Scientist: The surface this nanobody covers joins two stretches of a gammaproteobacterial DUF3010 domain-containing protein: a strand running into a loop, and a loop leading into a helix.

The target is: MKICAVELRSNEAVICLLSKSNGLFDIPECRAQKFIMQDSLNNEEMKKFQQTFQKLLNDYNVDRVVIRTRETRGKFAGSAVGFKLEAALQLIDGVEVDFMTNQEIKERLKRNPLGIEFRATGLRQFQEAAFMTGYAYLSK

The starting binder is: QVQLVESGGGLVQAGGSLRLSCAASGSISSFNAMGWYRQAPGKQRELVAAIYRDGSINYADSVKGRFTLSRDNAKNTVYLQMNSLKPEDTAVYYCNVFNRSLYWGQGTQVTVSS

Predicted complex (target, then binder):
Amino acid sequence: MKICAVELRSNEAVICLLSKSNGLFDIPECRAQKFIMQDSLNNEEMKKFQQTFQKLLNDYNVDRVVIRTRETRGKFAGSAVGFKLEAALQLIDGVEVDFMTNQEIKERLKRNPLGIEFRATGLRQFQEAAFMTGYAYLSK
Amino acid sequence: QVQLVESGGGLVQAGGSLRLSCAASGSISSFNAMGWYRQAPGKQRELVAAIYRDGSINYADSVKGRFTLSRDNAKNTVYLQMNSLKPEDTAVYYCNVFNRSLYWGQGTQVTVSS
Repeated sequence: MKICAVELRSNEAVICLLSKSNGLFDIPECRAQKFIMQDSLNNEEMKKFQQTFQKLLNDYNVDRVVIRTRETRGKFAGSAVGFKLEAALQLIDGVEVDFMTNQEIKERLKRNPLGIEFRATGLRQFQEAAFMTGYAYLSK
Repeated sequence: QVQLVESGGGLVQAGGSLRLSCAASGSISSFNAMGWYRQAPGKQRELVAAIYRDGSINYADSVKGRFTLSRDNAKNTVYLQMNSLKPEDTAVYYCNVFNRSLYWGQGTQVTVSS
């Protein structure tokens, strides 16, 4: 199974591709690391975000998008722009979107720790939350 | 595919030395990271020493000055020279290689008696 893990923060969708096959975790080569929304009130920018993301999912044969959840209310609620990007991802035809709560991620990582330093992945430091979301999702 | 074969573990008295080897199928010079982790009973797996693509080496503070990580690209092998061993070094030692994929060895037991 190949997934695109997503952390939505501020006006950005940070991504990491992961796969698991026969117990082996793999990080597919991917040039895209994040997508930035400059103006979420611009209809063409929102459409382009969705279309660009859909093209990435198709080009890399991604089976699923996995999004780290954020609170909708309170002091620690996710950004409004982030929720607009989340909705745009959910509406992409031909791809399933699953969610991982912080509690689910924590519980799965406790059962199945990564066991290595994140630096060993070769990913950018800002991708760590997206990576751990996808790793936890595939670890069940 | 990368396969890892670890060797060199065993029982040693405190103050002694051991040399661990990890032979990898495939070229290790192309890996993002390669090195050793250890796990003592009831504890989480922790870094011992790793070498990264840029040639830098990271040692756990508890082993600095006592352990030396090296590699032999011609043999696709990494070595961990462990000197001045202490009972707290007792653990299963795992070779790890990360390229595009995450590979672990099966582990080799190191036991340091007091």

Colleague: Every structure and binding effect here is inferred by computation rather than observed. Numbering runs sequentially along each chain, without an antibody scheme. Each variant builds on the working design, the best so far.

Scientist: Binder S56 hydrogen-bonds to target R119, and binder R100 salt-bridges target D26. Would you expect S56T/R100K to loosen the hold?

Colleague: No, the predicted hold is about unchanged, so the starting design stays. Threonine keeps the hydroxyl and its bond. Lysine loses the bridge but retains a backbone bond to target I27, suggesting the bridge is dispensable.

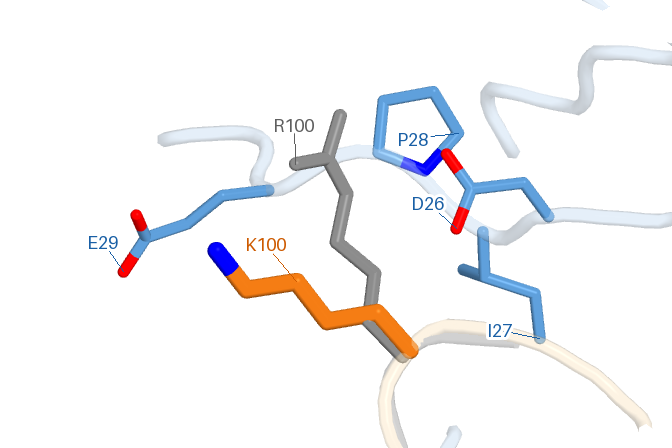
R100K, with the old side chain gray, the new one orange and target D26 to E29 blue. These views use one predicted model apiece and draw its polar contacts as dashes; only those that persist from model to model count as bonds in the text.

Scientist: Binder N58 hydrogen-bonds to target E117, while F98 lies against target I27, I116, A120 and T121. How would N58K/F98V fare?

Colleague: Likely better, and it becomes the working design. K58 salt-bridges E117, valine keeps the A120 contact, and binder L102 now reaches I27. Charge pairing or reduced crowding could explain the gain.

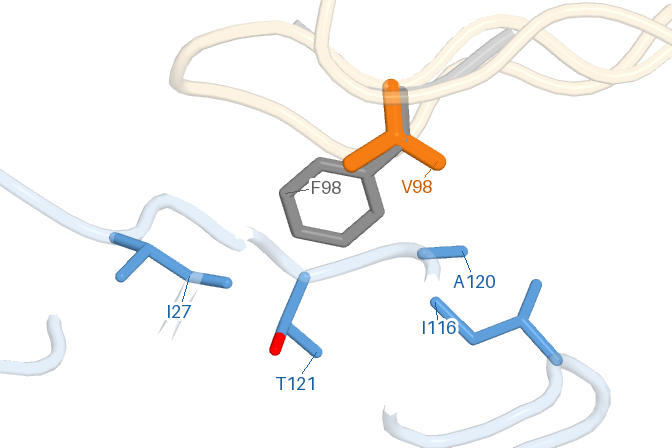
F98V among target I27, I116, A120 and T121.

Scientist: Binder N32 hydrogen-bonds to the backbone of target T121, and Y103 rests on target L24. How does N32P/Y103W stack up?

Colleague: Far behind in the prediction, with no reliable placement. Proline cannot donate a hydrogen bond and may distort CDR1, though tryptophan could contribute.

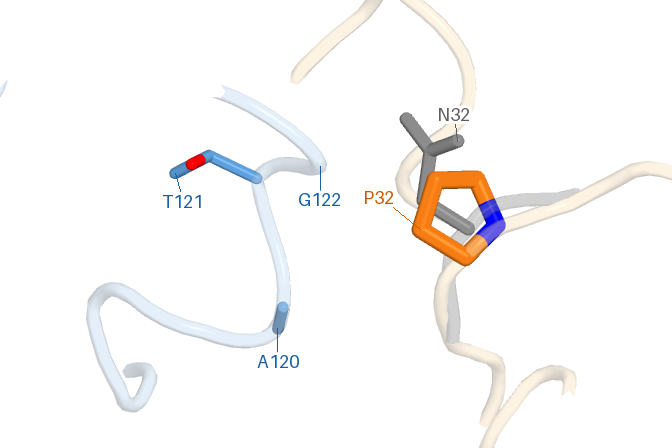
N32P beside target A120, T121 and G122.

Scientist: N32D/S56K/Y103K changes those same positions plus the serine bonded to target R119. Is binding preserved?

Colleague: No, predicted binding falls sharply, and the pose is uncertain. Aspartate lacks asparagine's hydrogen-bond donor, and K56 may repel R119.

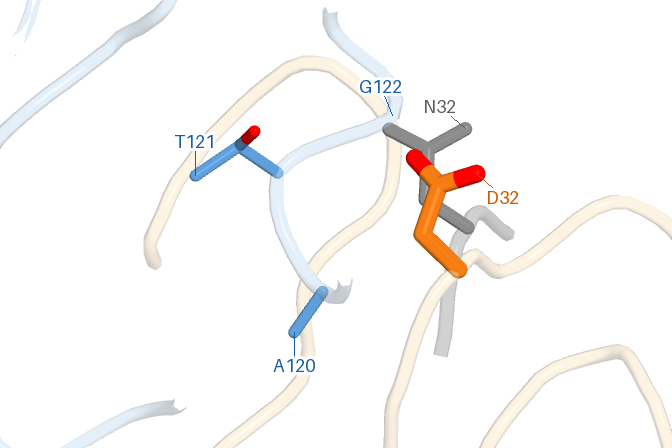
N32D beside target A120, T121 and G122.

Scientist: Binder N32 touches target T121 and G122, while S101 touches target L24 and hydrogen-bonds to D26. How does N32R/S101F alter recognition?

Colleague: Predicted recognition improves, and both swaps carry forward. R32 keeps the T121 bond, adds one to target I27's backbone and salt-bridges target E29. F101 covers L24 and D26. Longer reach and broader packing may both help.

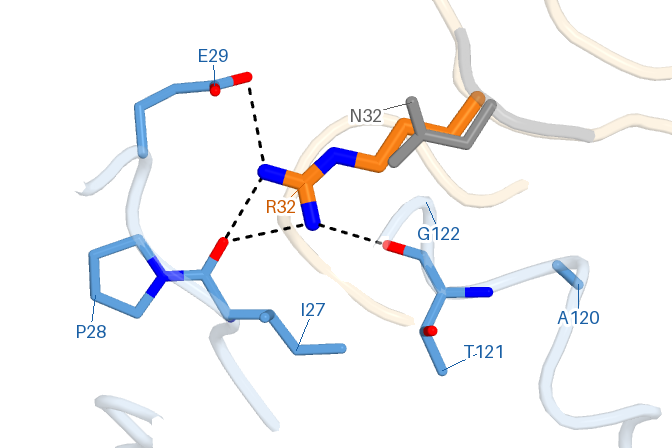
N32R with target I27, E29, T121 and G122.

Scientist: Would you expect K58N/F101I to loosen the hold, given that bridge to target E117 and the ring against target L24 and D26?

Colleague: No, the modelled hold is similar, and the working design stays. N58 hydrogen-bonds to E117 and I101 touches both of the ring's partners, though binder Y103 leaves L24. Neither bridge nor ring seems essential.

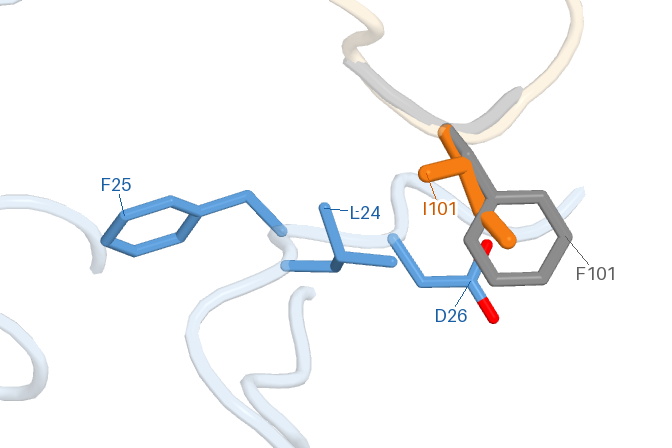
F101I against target L24, F25 and D26.

Scientist: Binder R32 pairs with target E29, A33 touches target A120, and F101 covers the target strand. How would R32E/A33V/F101W fare?

Colleague: Likely far worse, with no dependable pose. Glutamate may repel E29, and the two larger side chains may crowd the interface.

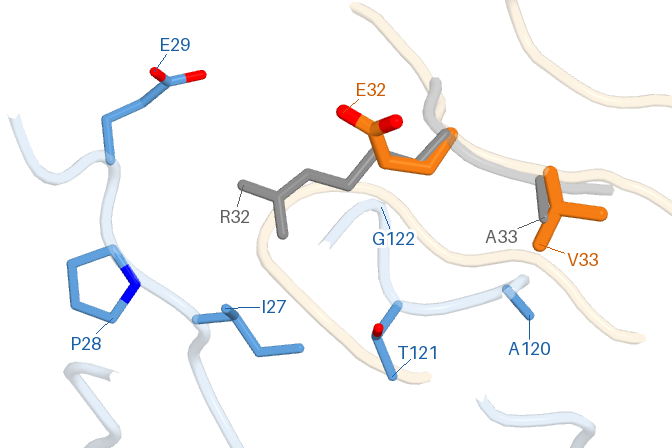
R32E/A33V near target E29, A120 and T121.

Scientist: Binder R100 and L102 form backbone bonds with target I27 and F25, and the leucine also nestles against target I116. How does R100W/L102Y compare?

Colleague: It is predicted far behind, without a convincing complex. Bulky rings may push the paired backbones apart.

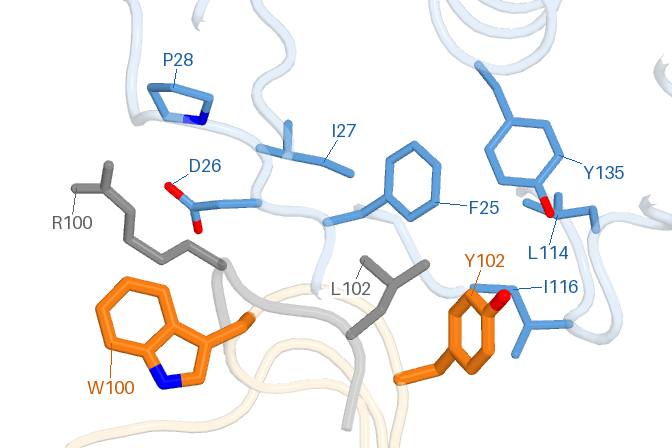
R100W/L102Y near target F25, D26, I27 and I116.

Scientist: Binder A33 touches target A120, while Y52 and S56 hydrogen-bond to target E117 and R119 respectively. Is binding preserved with A33S/Y52F/S56T?

Colleague: Preserved and improved, by prediction, so all three join the working design. S33 adds a bond to A120's backbone, F52 loses the E117 bond but still lies against R119 and A120, and T56 keeps its bond. Serine's new bond may help, but no variant isolates it.

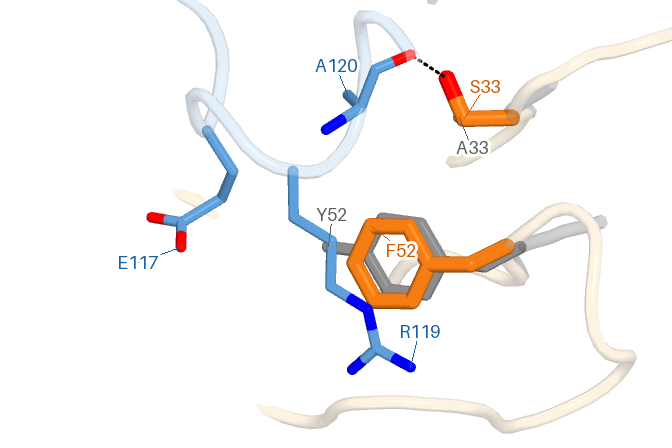
A33S/Y52F with target E117, R119 and A120.

Scientist: Binder T56 bonds to target R119, and N96 only grazes target I116. How does T56Y/N96V alter recognition?

Colleague: Modelled recognition worsens greatly. Y56 meets R119 without a hydrogen bond, V96 remains marginal, and binder L102 loses its packing against target F25. A small hydroxyl side chain probably suits position 56 better.

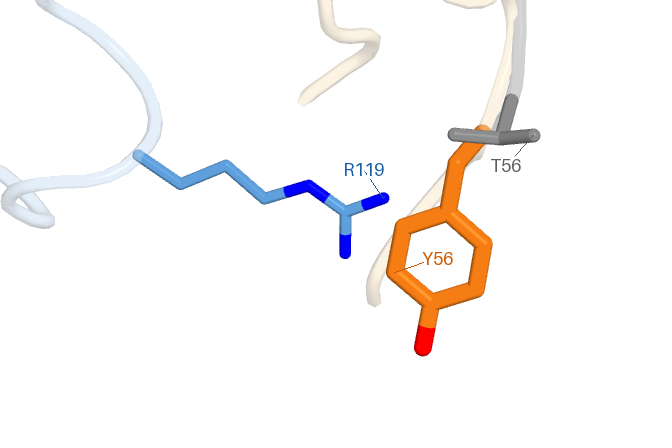
T56Y beside target R119.

Scientist: Binder F52 lies against target R119 and A120, and F101 against target L24 and D26. Would you expect F52S/F101L to loosen the hold?

Colleague: Yes, the predicted hold loosens greatly, leaving no clear pose. Since isoleucine is tolerated at 101, losing the ring at 52 is the likelier cause.

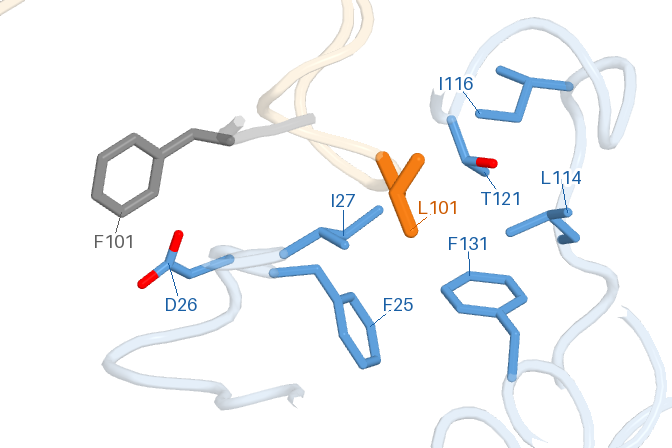
F101L laid onto the earlier design's pose, near target F25, D26, I27 and I116.

Scientist: Binder R32 links target I27, E29 and T121, while F101 covers target L24 and D26. How would R32N/F101G fare?

Colleague: Likely much worse. N32 keeps T121 but loses I27 and E29, and glycine merely brushes the strand. Both losses may matter, as may glycine's flexibility.

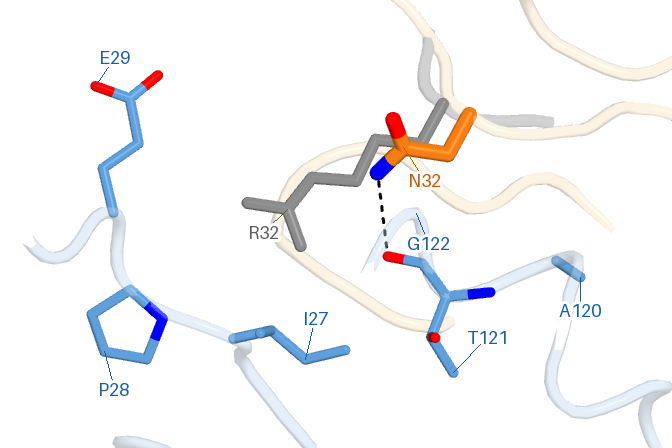
R32N with target I27, E29, T121 and G122.

Scientist: Binder F52 rests on the target helix, and R100 contacts target D26, I27 and P28. How does F52P/R100F stack up?

Colleague: Far behind on computed binding, with no trustworthy arrangement. Proline removes the aromatic surface and may bend CDR2, while phenylalanine's share is unclear.

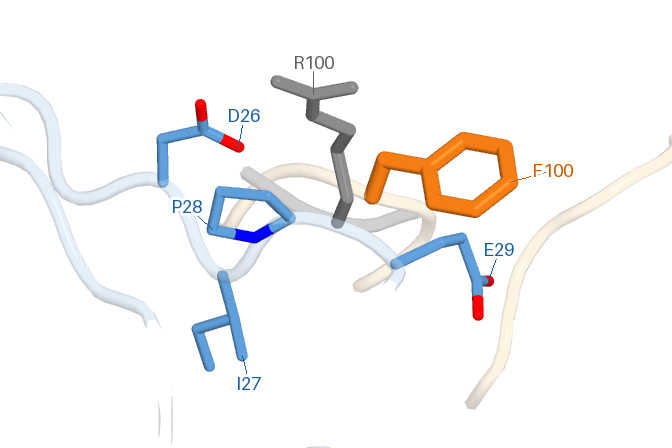
R100F laid onto the earlier design's pose, near target D26 to E29.

Scientist: R32Q/F52E/F101S replaces the binder's partners for target E29, A120 and L24. Is binding preserved?

Colleague: No, it is predicted to drop steeply, and no pose is convincing. Losing a positive charge and two hydrophobic rings probably removes too much support.

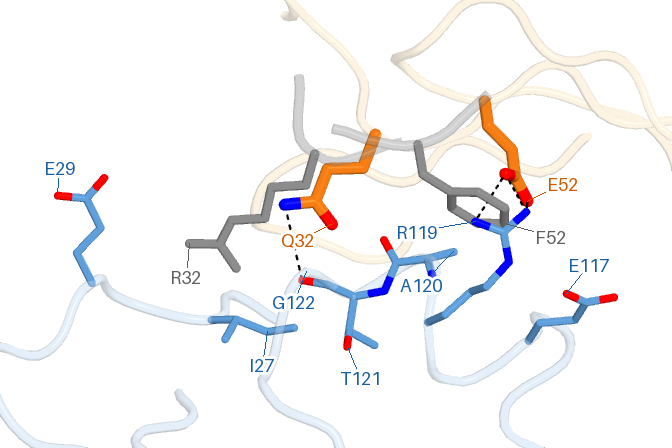
R32Q/F52E near target E29, E117, R119 and A120.

Scientist: Binder R53 and R100 salt-bridge target E29 and D26 respectively. How does R53Q/R100H alter recognition?

Colleague: Predicted recognition is essentially unchanged, and neither swap is kept. Q53 makes no lasting contact, while H100 hydrogen-bonds to D26 and keeps the backbone bond to target I27. Binder R32 may be partner enough for E29.

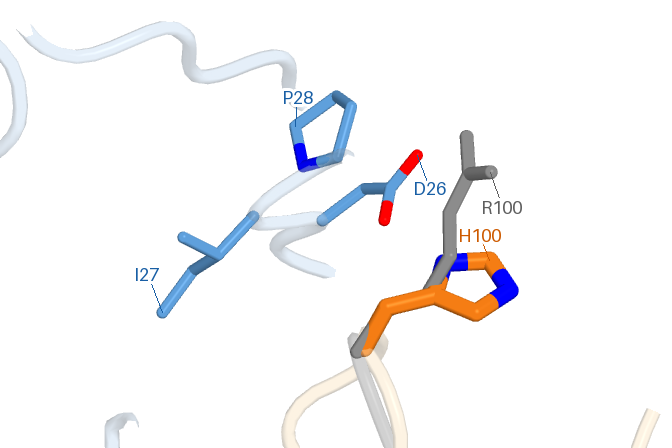
R100H beside target D26, I27 and P28.

Scientist: Binder N96 and V98 only skim target I116, V98 also brushes the helix, and F101 covers the strand. Would you expect N96P/V98S/F101G to loosen the hold?

Colleague: Yes, the modelled hold is far weaker, with placement unresolved. Glycine removes the side chain at 101, and together the swaps may unsettle CDR3.

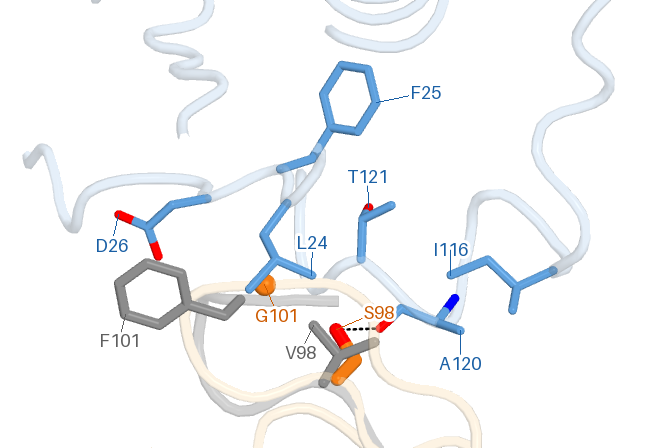
V98S/F101G near target L24, D26, I116 and A120.

Scientist: Binder F52 lies against target R119, which D54 salt-bridges. How would F52K/D54Y fare?

Colleague: Likely far worse, with no reliable bound structure. Adding a positive charge beside R119 while removing its acidic partner probably works against binding.

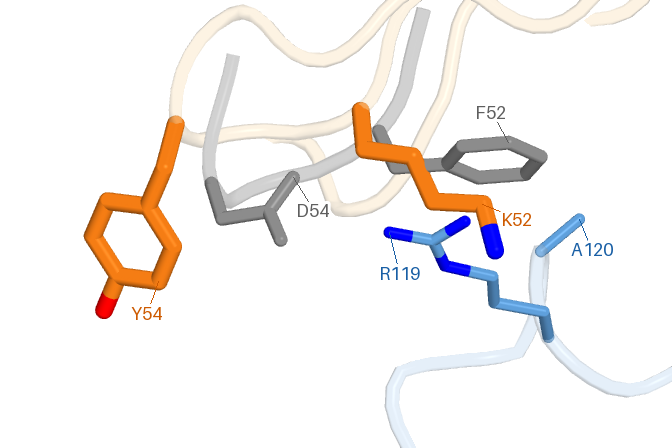
F52K/D54Y laid onto the earlier design's pose, beside target R119 and A120.

Scientist: Which design comes out best overall?

Colleague: The one carrying N32R/A33S/Y52F/S56T/N58K/F98V/S101F. It is predicted to bind far better than the start, with a confidently modelled interface.

Its sequence is: QVQLVESGGGLVQAGGSLRLSCAASGSISSFRSMGWYRQAPGKQRELVAAIFRDGTIKYADSVKGRFTLSRDNAKNTVYLQMNSLKPEDTAVYYCNVVNRFLYWGQGTQVTVSS

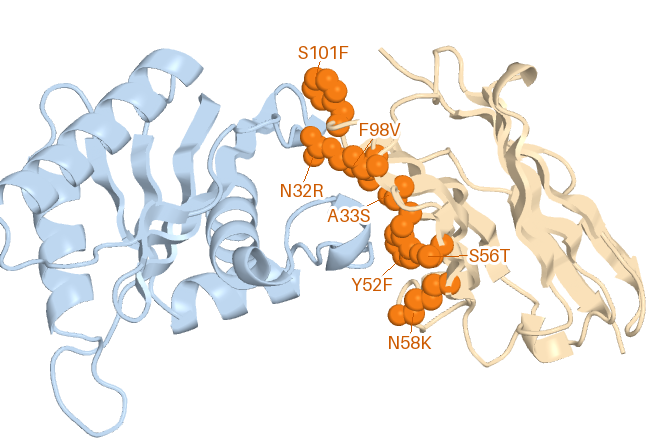
The final complex, with the target pale blue, the binder pale orange and side chains that differ from the start as orange spheres.

Scientist: So what does this target want from a binder?

Colleague: The predictions favor gripping both stretches. Along the strand, binder positions 100 and 102 pair their backbones with target I27 and F25, and a hydrophobic side chain at 101, phenylalanine or isoleucine, covers target L24. Binder Y37, L102 and W104 gather around target I116. Arginine at 32 spans the two stretches and meets target E29.

At the helix, they favor a small residue at binder position 33, an aromatic ring at 52, and aspartate at 54 with serine or threonine at 56 to engage target R119. The salt bridges from binder positions 53, 58 and 100 look negotiable.

They disfavor prolines in these loops, acids at 32, loss of the ring at 52, large residues at 56, glycine at 101, and bulky aromatics at 100 or 102. Because every variant combines swaps, each of these preferences remains an inference.